Antibody Fv variants against a lichenan-specific phosphotransferase IIB component

Target, the lichenan-specific phosphotransferase enzyme IIB component from Lactobacillales: MTKTIILACVGGLTTSMLVERINEVIHRDQLDYSFYSIGITGMNNLKNIDVLLLSPQLAYLEEKAKASLQVPVAVISDEDFELMRGEEVLRQAEVLMD

Starting Fv: VH: QVQLVQSGAEVKKPGSSVKVSCKASGGTDWYLNISWVRQAPGQGLEYLGQILLSFGKIKYNEKFKGRVTITADKSTSTAYMELSSLRSEDTAVYYCARGGPGDDMDFTPIAYWGQGTMVTVSS VL: DVVMTQSPLSLPVTLGQPASISCRSSQSLVSSLGNNYLYWFQQRPGQSPRRLIYKASNRASGVPDRFSGSGSGTDFTLKISRVEAEDVGVYYCMQSVESPYTFGQGTKLEIK

Co-folded model of the target and the binder:
Amino acid sequence: MTKTIILACVGGLTTSMLVERINEVIHRDQLDYSFYSIGITGMNNLKNIDVLLLSPQLAYLEEKAKASLQVPVAVISDEDFELMRGEEVLRQAEVLMD
Amino acid sequence: QVQLVQSGAEVKKPGSSVKVSCKASGGTDWYLNISWVRQAPGQGLEYLGQILLSFGKIKYNEKFKGRVTITADKSTSTAYMELSSLRSEDTAVYYCARGGPGDDMDFTPIAYWGQGTMVTVSS
Amino acid sequence: DVVMTQSPLSLPVTLGQPASISCRSSQSLVSSLGNNYLYWFQQRPGQSPRRLIYKASNRASGVPDRFSGSGSGTDFTLKISRVEAEDVGVYYCMQSVESPYTFGQGTKLEIK
Repeated sequence: MTKTIILACVGGLTTSMLVERINEVIHRDQLDYSFYSIGITGMNNLKNIDVLLLSPQLAYLEEKAKASLQVPVAVISDEDFELMRGEEVLRQAEVLMD
Repeated sequence: QVQLVQSGAEVKKPGSSVKVSCKASGGTDWYLNISWVRQAPGQGLEYLGQILLSFGKIKYNEKFKGRVTITADKSTSTAYMELSSLRSEDTAVYYCARGGPGDDMDFTPIAYWGQGTMVTVSS
Repeated sequence: DVVMTQSPLSLPVTLGQPASISCRSSQSLVSSLGNNYLYWFQQRPGQSPRRLIYKASNRASGVPDRFSGSGSGTDFTLKISRVEAEDVGVYYCMQSVESPYTFGQGTKLEIK
């Protein structure tokens, strides 16, 4: 069954590049994940997801998201975000889902 | 620089097994996918499968129906491919290959090739 | 499995002249990301394959600029603008849109 990973983030070049790297890793390695990035307003009615990751800029929303969702929630590190470490972000999601 | 060094040539009898090793060195540790491809004499390239060490997953070409076993030792950056129940049709050069570095969005799944290992199956 | 079909299978070329190799796939190689997951490899006599082109049109590091790739969807082309003696060998296309990865039959390039 395909697992759904959501990254909540703000716009910008670094965000766009990280998202693209994550999608390329999923494709390259033929990983059975659905991956989507969303903005803050998209967080209000998340359904049918397996894990929520927050970019560092949205770290302040972590407790609210944990309280309102039935799935694992975590913040990706400043380093993984700034260095666009798509594989590390995916490993983080994978660990949380298991 | 990325290097893939494979074990030496083997001569095998039908019905036996062969295990080929592939040691990766150079490059970055974050991209440790090893694919196996073979080439029969005078023939084209045929994908056997790959191991995704970063994610703990192995993918096989279904055509080989459990005759191929891929394993790895992450601590030595060495992958192994074992082909069992050998037939004369399995005579080929067996290549391992590693993916691209990921720089500049180069996510090529098969980019750097080992030198090849000749496996000859004869009575 | 995705079937990859190359033409021609044998390509004699006069030194300094252009060469063109076609690769067709049985299904689209374009993902939802908009990339074409099509690759070209060169295998010189007695050597391992060497990557030339990734994602249909991007030259790998160290590949001379006389090599170029083009195409989208199901139809792709590798071009050599001026063939040199060192270009002799067999050229393969490969897809990575789905597993198992599959290769074309190969195109043997020879100097007339």

The site comprised a helical stretch from E20 to D29, loop residues Q30 and L31, and a second helical stretch from E87 to E94. Binder residues are marked HC (heavy chain) or LC (light chain) and numbered sequentially along each chain; unmarked residues are the target's. Each mutant was made from and compared with the template, the best design up to that point. All structures and binding effects were computed, so they are plausible estimates rather than measurements.

1. HC N33E/F107Y gave a large predicted loss. HC N33 had hydrogen-bonded to D29, and HC F107 had packed against R21, E24, V25 and R28. The mutant could not be placed reliably, so charge repulsion from D29 and a poorly accommodated hydroxyl are only possible causes.

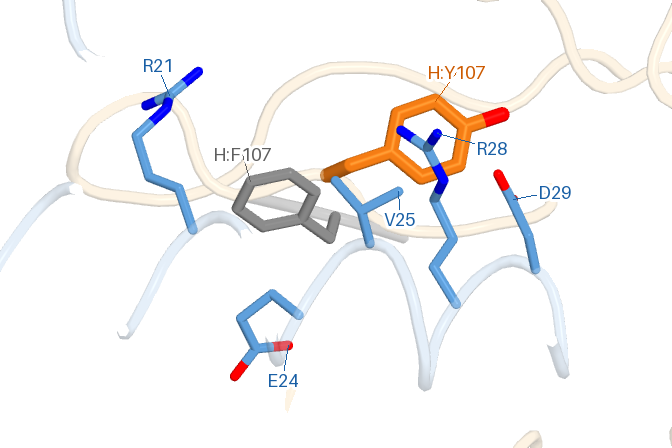
HC F107Y overlaid on the template pose near target R21, E24, V25 and R28, with the old side chain gray, the new one orange and target residues blue. These views use one predicted model apiece and draw its polar contacts as dashes; only those that persist from model to model count as bonds in the text.

2. HC M105E reduced predicted binding. The methionine had rested against E20, R21 and E24. The glutamate's position was uncertain, but an acid would probably be repelled by those two target glutamates.

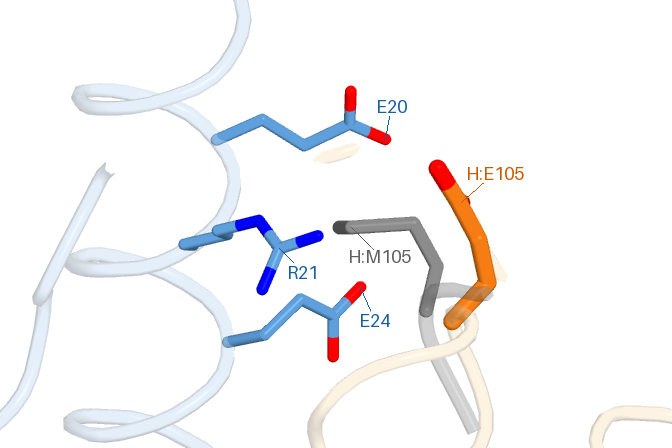
HC M105E with target E20, R21 and E24.

3. LC Y37T/V97S was predicted to destabilize the complex severely, leaving no dependable pose. LC Y37 had hydrogen-bonded to E24 and lain against E24 and H27, whereas LC V97 only grazed H27 and Q30. Threonine's shorter reach is the likelier cause, though neither edit was tested alone.

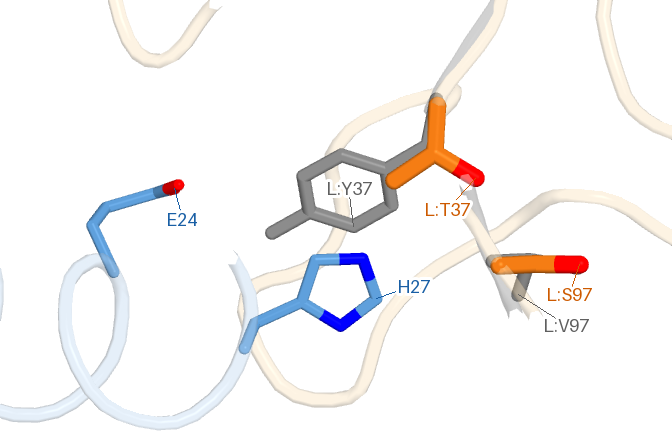
LC Y37T/V97S on the template pose, with target E24 and H27.

4. HC N33G underperformed in silico, and its binding geometry was unresolved. Glycine removed the amide that had hydrogen-bonded to D29 and may also have loosened CDR-H1.

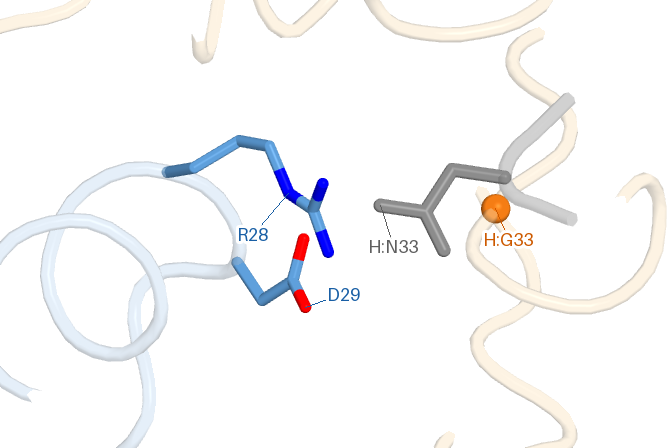
HC N33G with target R28 and D29.

5. HC F107M with LC N35D sharply reduced predicted binding. No trustworthy pose emerged. Methionine may have packed less well than the ring, while aspartate put a negative charge where LC N35 had hydrogen-bonded to the acidic E24.

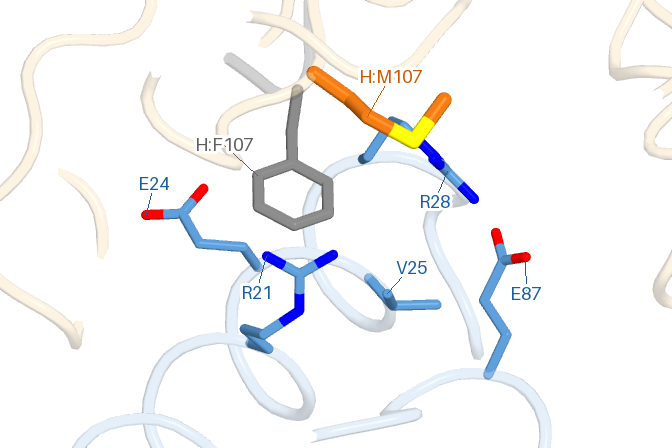
HC F107M on the template pose, with target R21, E24, V25 and R28.

6. HC K59E/F107L produced a large predicted loss and no reliable placement. HC K59 had lain along Q30 and hydrogen-bonded to its backbone, a donor role glutamate cannot fill. Leucine kept HC 107 hydrophobic but lacked the flat ring. Either edit could have been responsible.

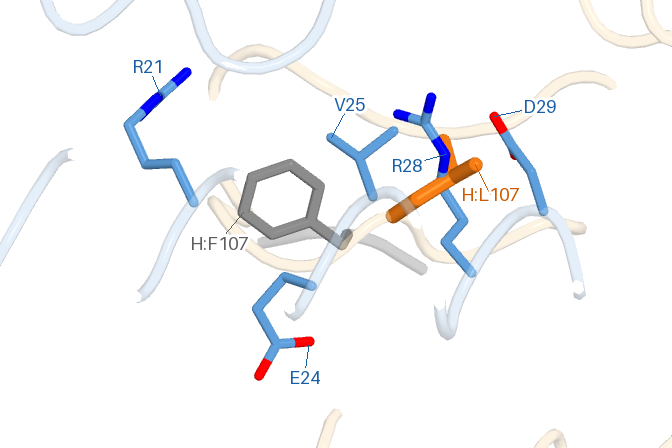
HC F107L on the template pose, with target R21, E24, V25 and R28.

7. HC F107Q was predicted to destabilize the complex greatly. Although its new contacts could not be established, this mutant isolated the position. A flexible polar amide presumably could not replace a phenyl ring lying across V25 and the side chains of R21, E24 and R28.

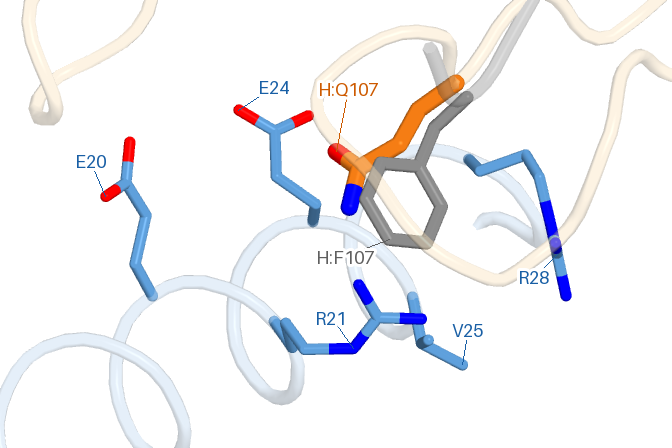
HC F107Q on the template pose, with target E20, R21, E24, V25 and R28.

8. HC D29T/P101D improved predicted binding and became the template. Neither original residue had held a steady target contact; afterwards HC T29 still had none, and HC D101 only brushed R21. Nearby, HC W30 gained packing against E88, and the HC G100 backbone hydrogen-bonded to R28. The benefit may therefore have come indirectly, through loop shape.

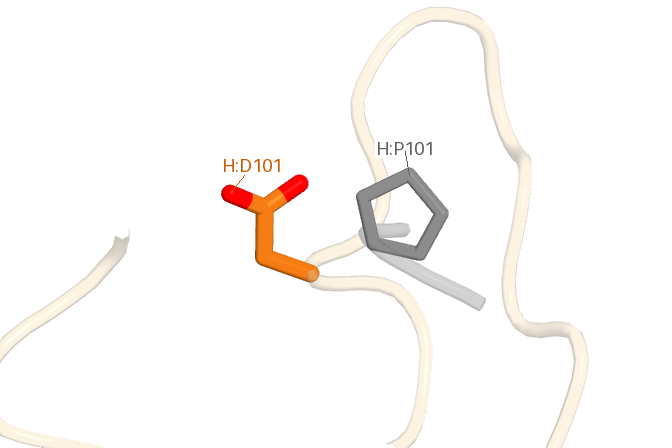
HC P101D, with no target residue close enough to draw.

9. HC W30S left predicted binding essentially unchanged and was not kept. Tryptophan had covered E87 and E88, while serine scarcely reached E88. The salt bridge from HC K57 to E94 also disappeared, but new packing of HC Y31 against E88 and R91 may have compensated.

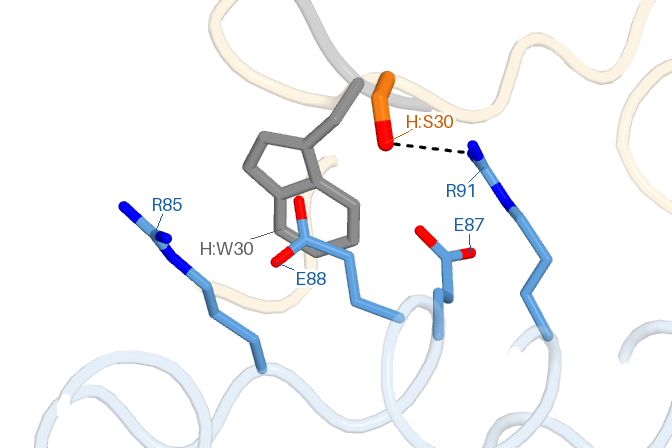
HC W30S with target R85, E87, E88 and R91.

10. HC G102Y/D103F brought a predicted loss, with the pose undetermined. HC G102 had hydrogen-bonded to R21 through its backbone, and HC D103 had no persistent contact. Two bulky rings may have distorted a CDR-H3 conformation that relied on glycine.

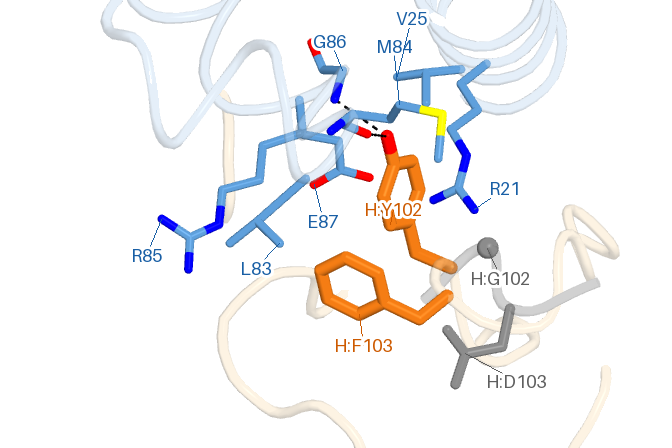
HC G102Y/D103F with target R21, V25 and L83 through E87.

11. HC W30I/L52D outperformed the template in silico and replaced it. The branched isoleucine retained packing against E87 and E88 and added R91. HC L52 had leaned on D29, whereas the aspartate made no lasting contact. Elsewhere, HC Y31 gained packing with V25, HC N33 packing with D29, and HC Y47 a hydrogen bond to Q30. HC F55 left V25, HC K57 left L31, and HC K59 lost its bond to the Q30 backbone. So broad a rearrangement cannot be credited to either edit alone.

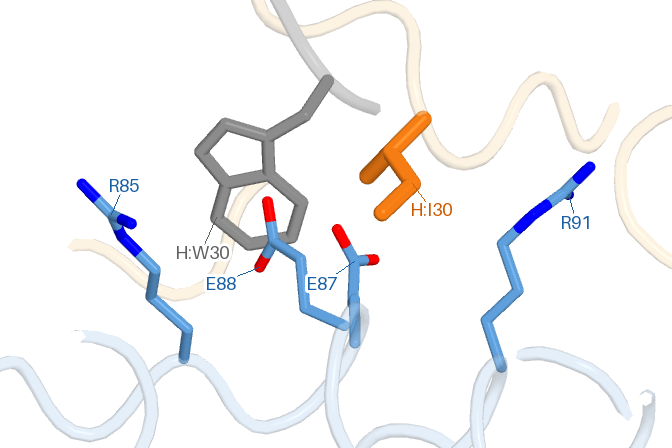
HC W30I with target R85, E87, E88 and R91.

12. LC S99D greatly reduced predicted binding. The serine had hydrogen-bonded to Q30 in this template, and a larger, charged group may not have fitted there. With no credible pose to inspect, the size of the loss remained unexplained.

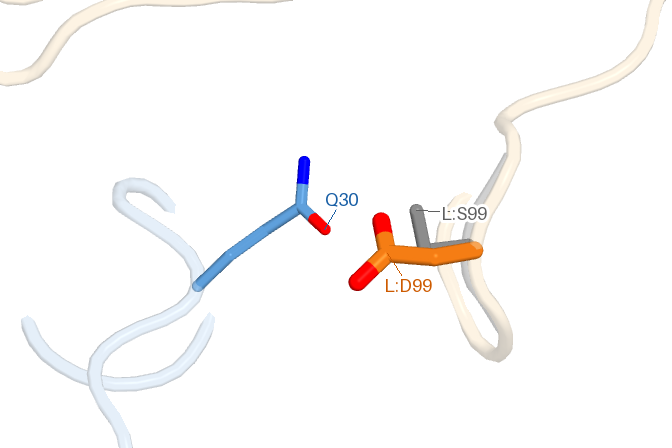
LC S99D on the template pose, with target Q30.

13. HC F55K was predicted to stabilize the complex and was carried forward. Phenylalanine had packed against R91 and E94. Lysine still lay against E94, but also formed a salt bridge with it and a hydrogen bond to target Y33, on a strand. This polar pairing apparently outweighed the loss of the HC N33 bond to D29 and of HC Q50's bond to the D29 backbone and packing with Q30.

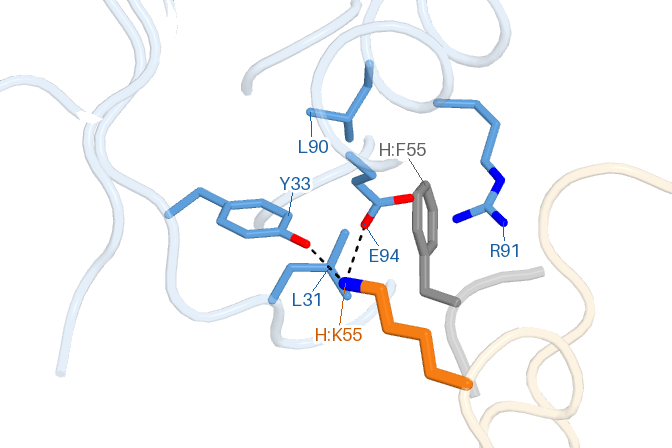
HC F55K with target L31, Y33, L90, R91 and E94.

14. LC S96R/S99G underperformed badly in silico and could not be positioned with confidence. The LC S96 backbone had hydrogen-bonded to H27, while LC S99 by now only skimmed Q30. Arginine may have crowded that close approach, or glycine may have slackened CDR-L3.

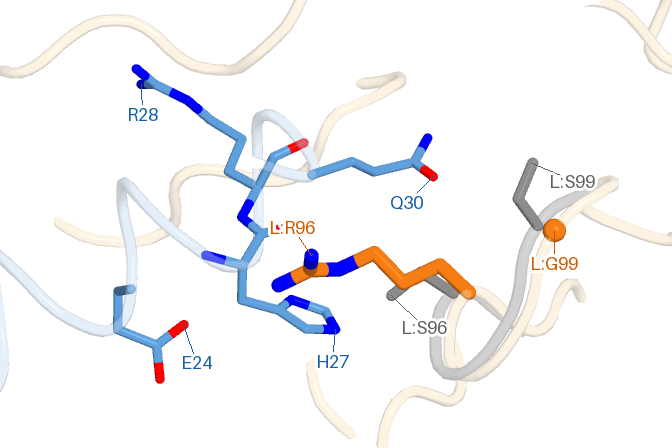
LC S96R/S99G on the template pose, with target E24, H27, R28 and Q30.

15. HC Y31A/K55Y caused a large predicted loss, with no well-defined pose. HC Y31 had packed against V25, L31, E87, L90 and E94, and hydrogen-bonded to E94 and the R91 backbone. Alanine could supply little of this, and tyrosine at HC 55 could not keep the E94 salt bridge, so both edits plausibly contributed.

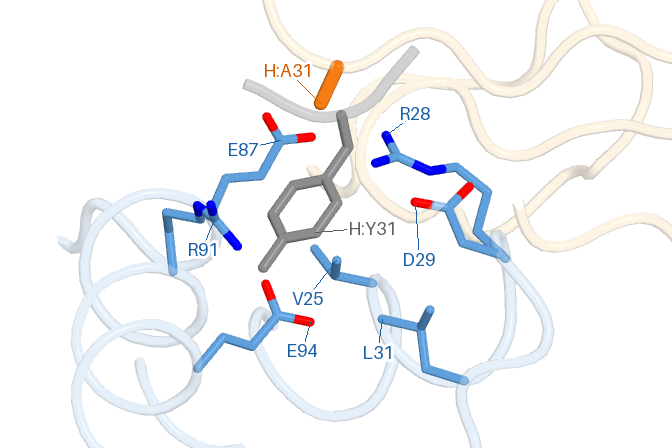
HC Y31A on the template pose, with target V25, L31, E87, R91 and E94.

16. HC T28R/G102R was predicted to destabilize the complex markedly. HC T28 had hydrogen-bonded to E87, but its replacement found no steady partner. HC 102 exchanged a backbone bond to R21 for a salt bridge with E88. HC T29 and the HC I30 backbone gained bonds to E87, while HC K55 lost its packing against E94. These contacts do not readily explain so large a loss; strain from replacing glycine is one possibility.

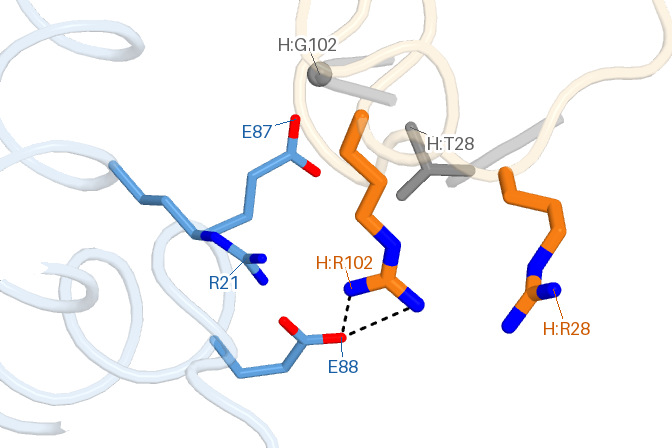
HC T28R/G102R with target R21, E87 and E88.

The best design was mutant 13, which carried HC D29T/W30I/L52D/F55K/P101D with an unchanged LC and far outperformed the starting Fv in silico.

Its sequence: VH: QVQLVQSGAEVKKPGSSVKVSCKASGGTTIYLNISWVRQAPGQGLEYLGQIDLSKGKIKYNEKFKGRVTITADKSTSTAYMELSSLRSEDTAVYYCARGGDGDDMDFTPIAYWGQGTMVTVSS VL: DVVMTQSPLSLPVTLGQPASISCRSSQSLVSSLGNNYLYWFQQRPGQSPRRLIYKASNRASGVPDRFSGSGSGTDFTLKISRVEAEDVGVYYCMQSVESPYTFGQGTKLEIK

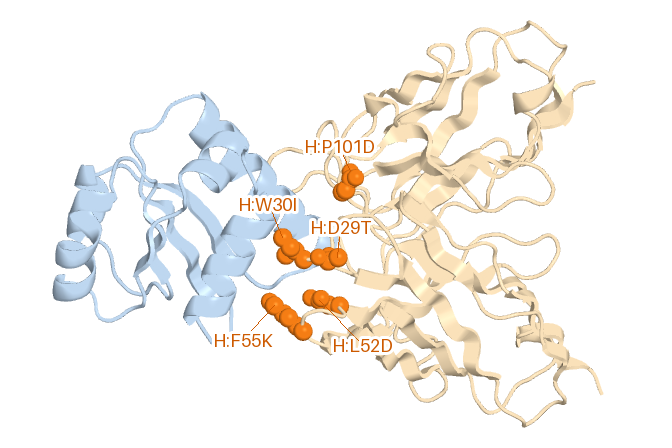
The whole final complex, with the target pale blue, the binder pale orange and side chains that differ from the start as orange spheres.

On the first helical stretch, the predictions favor phenylalanine at HC 107 across R21, E24, V25 and R28, with methionine at HC 105 beside E20 and R21. They favor hydrogen-bond donors and a positive charge around E24, supplied by LC N35, LC Y37 and LC K55. Small residues appear to suit HC 100, HC 102 and LC 96, whose backbones bonded to R28, R21 and H27, respectively. On the second stretch, they favor tyrosine at HC 31 for both packing and hydrogen bonding, and lysine at HC 55 facing E94 and Y33. HC T28 and HC I30 added contacts with E87, though HC 30 tolerated quite different side chains.

The predictions argue against acids at HC 105 and LC 99, glycine at HC 33 and glutamine at HC 107. Less directly, the paired edits warn against other replacements of HC F107, an acid at LC 35, shortening HC Y31 or LC Y37, and adding bulk at HC 102 or LC 96.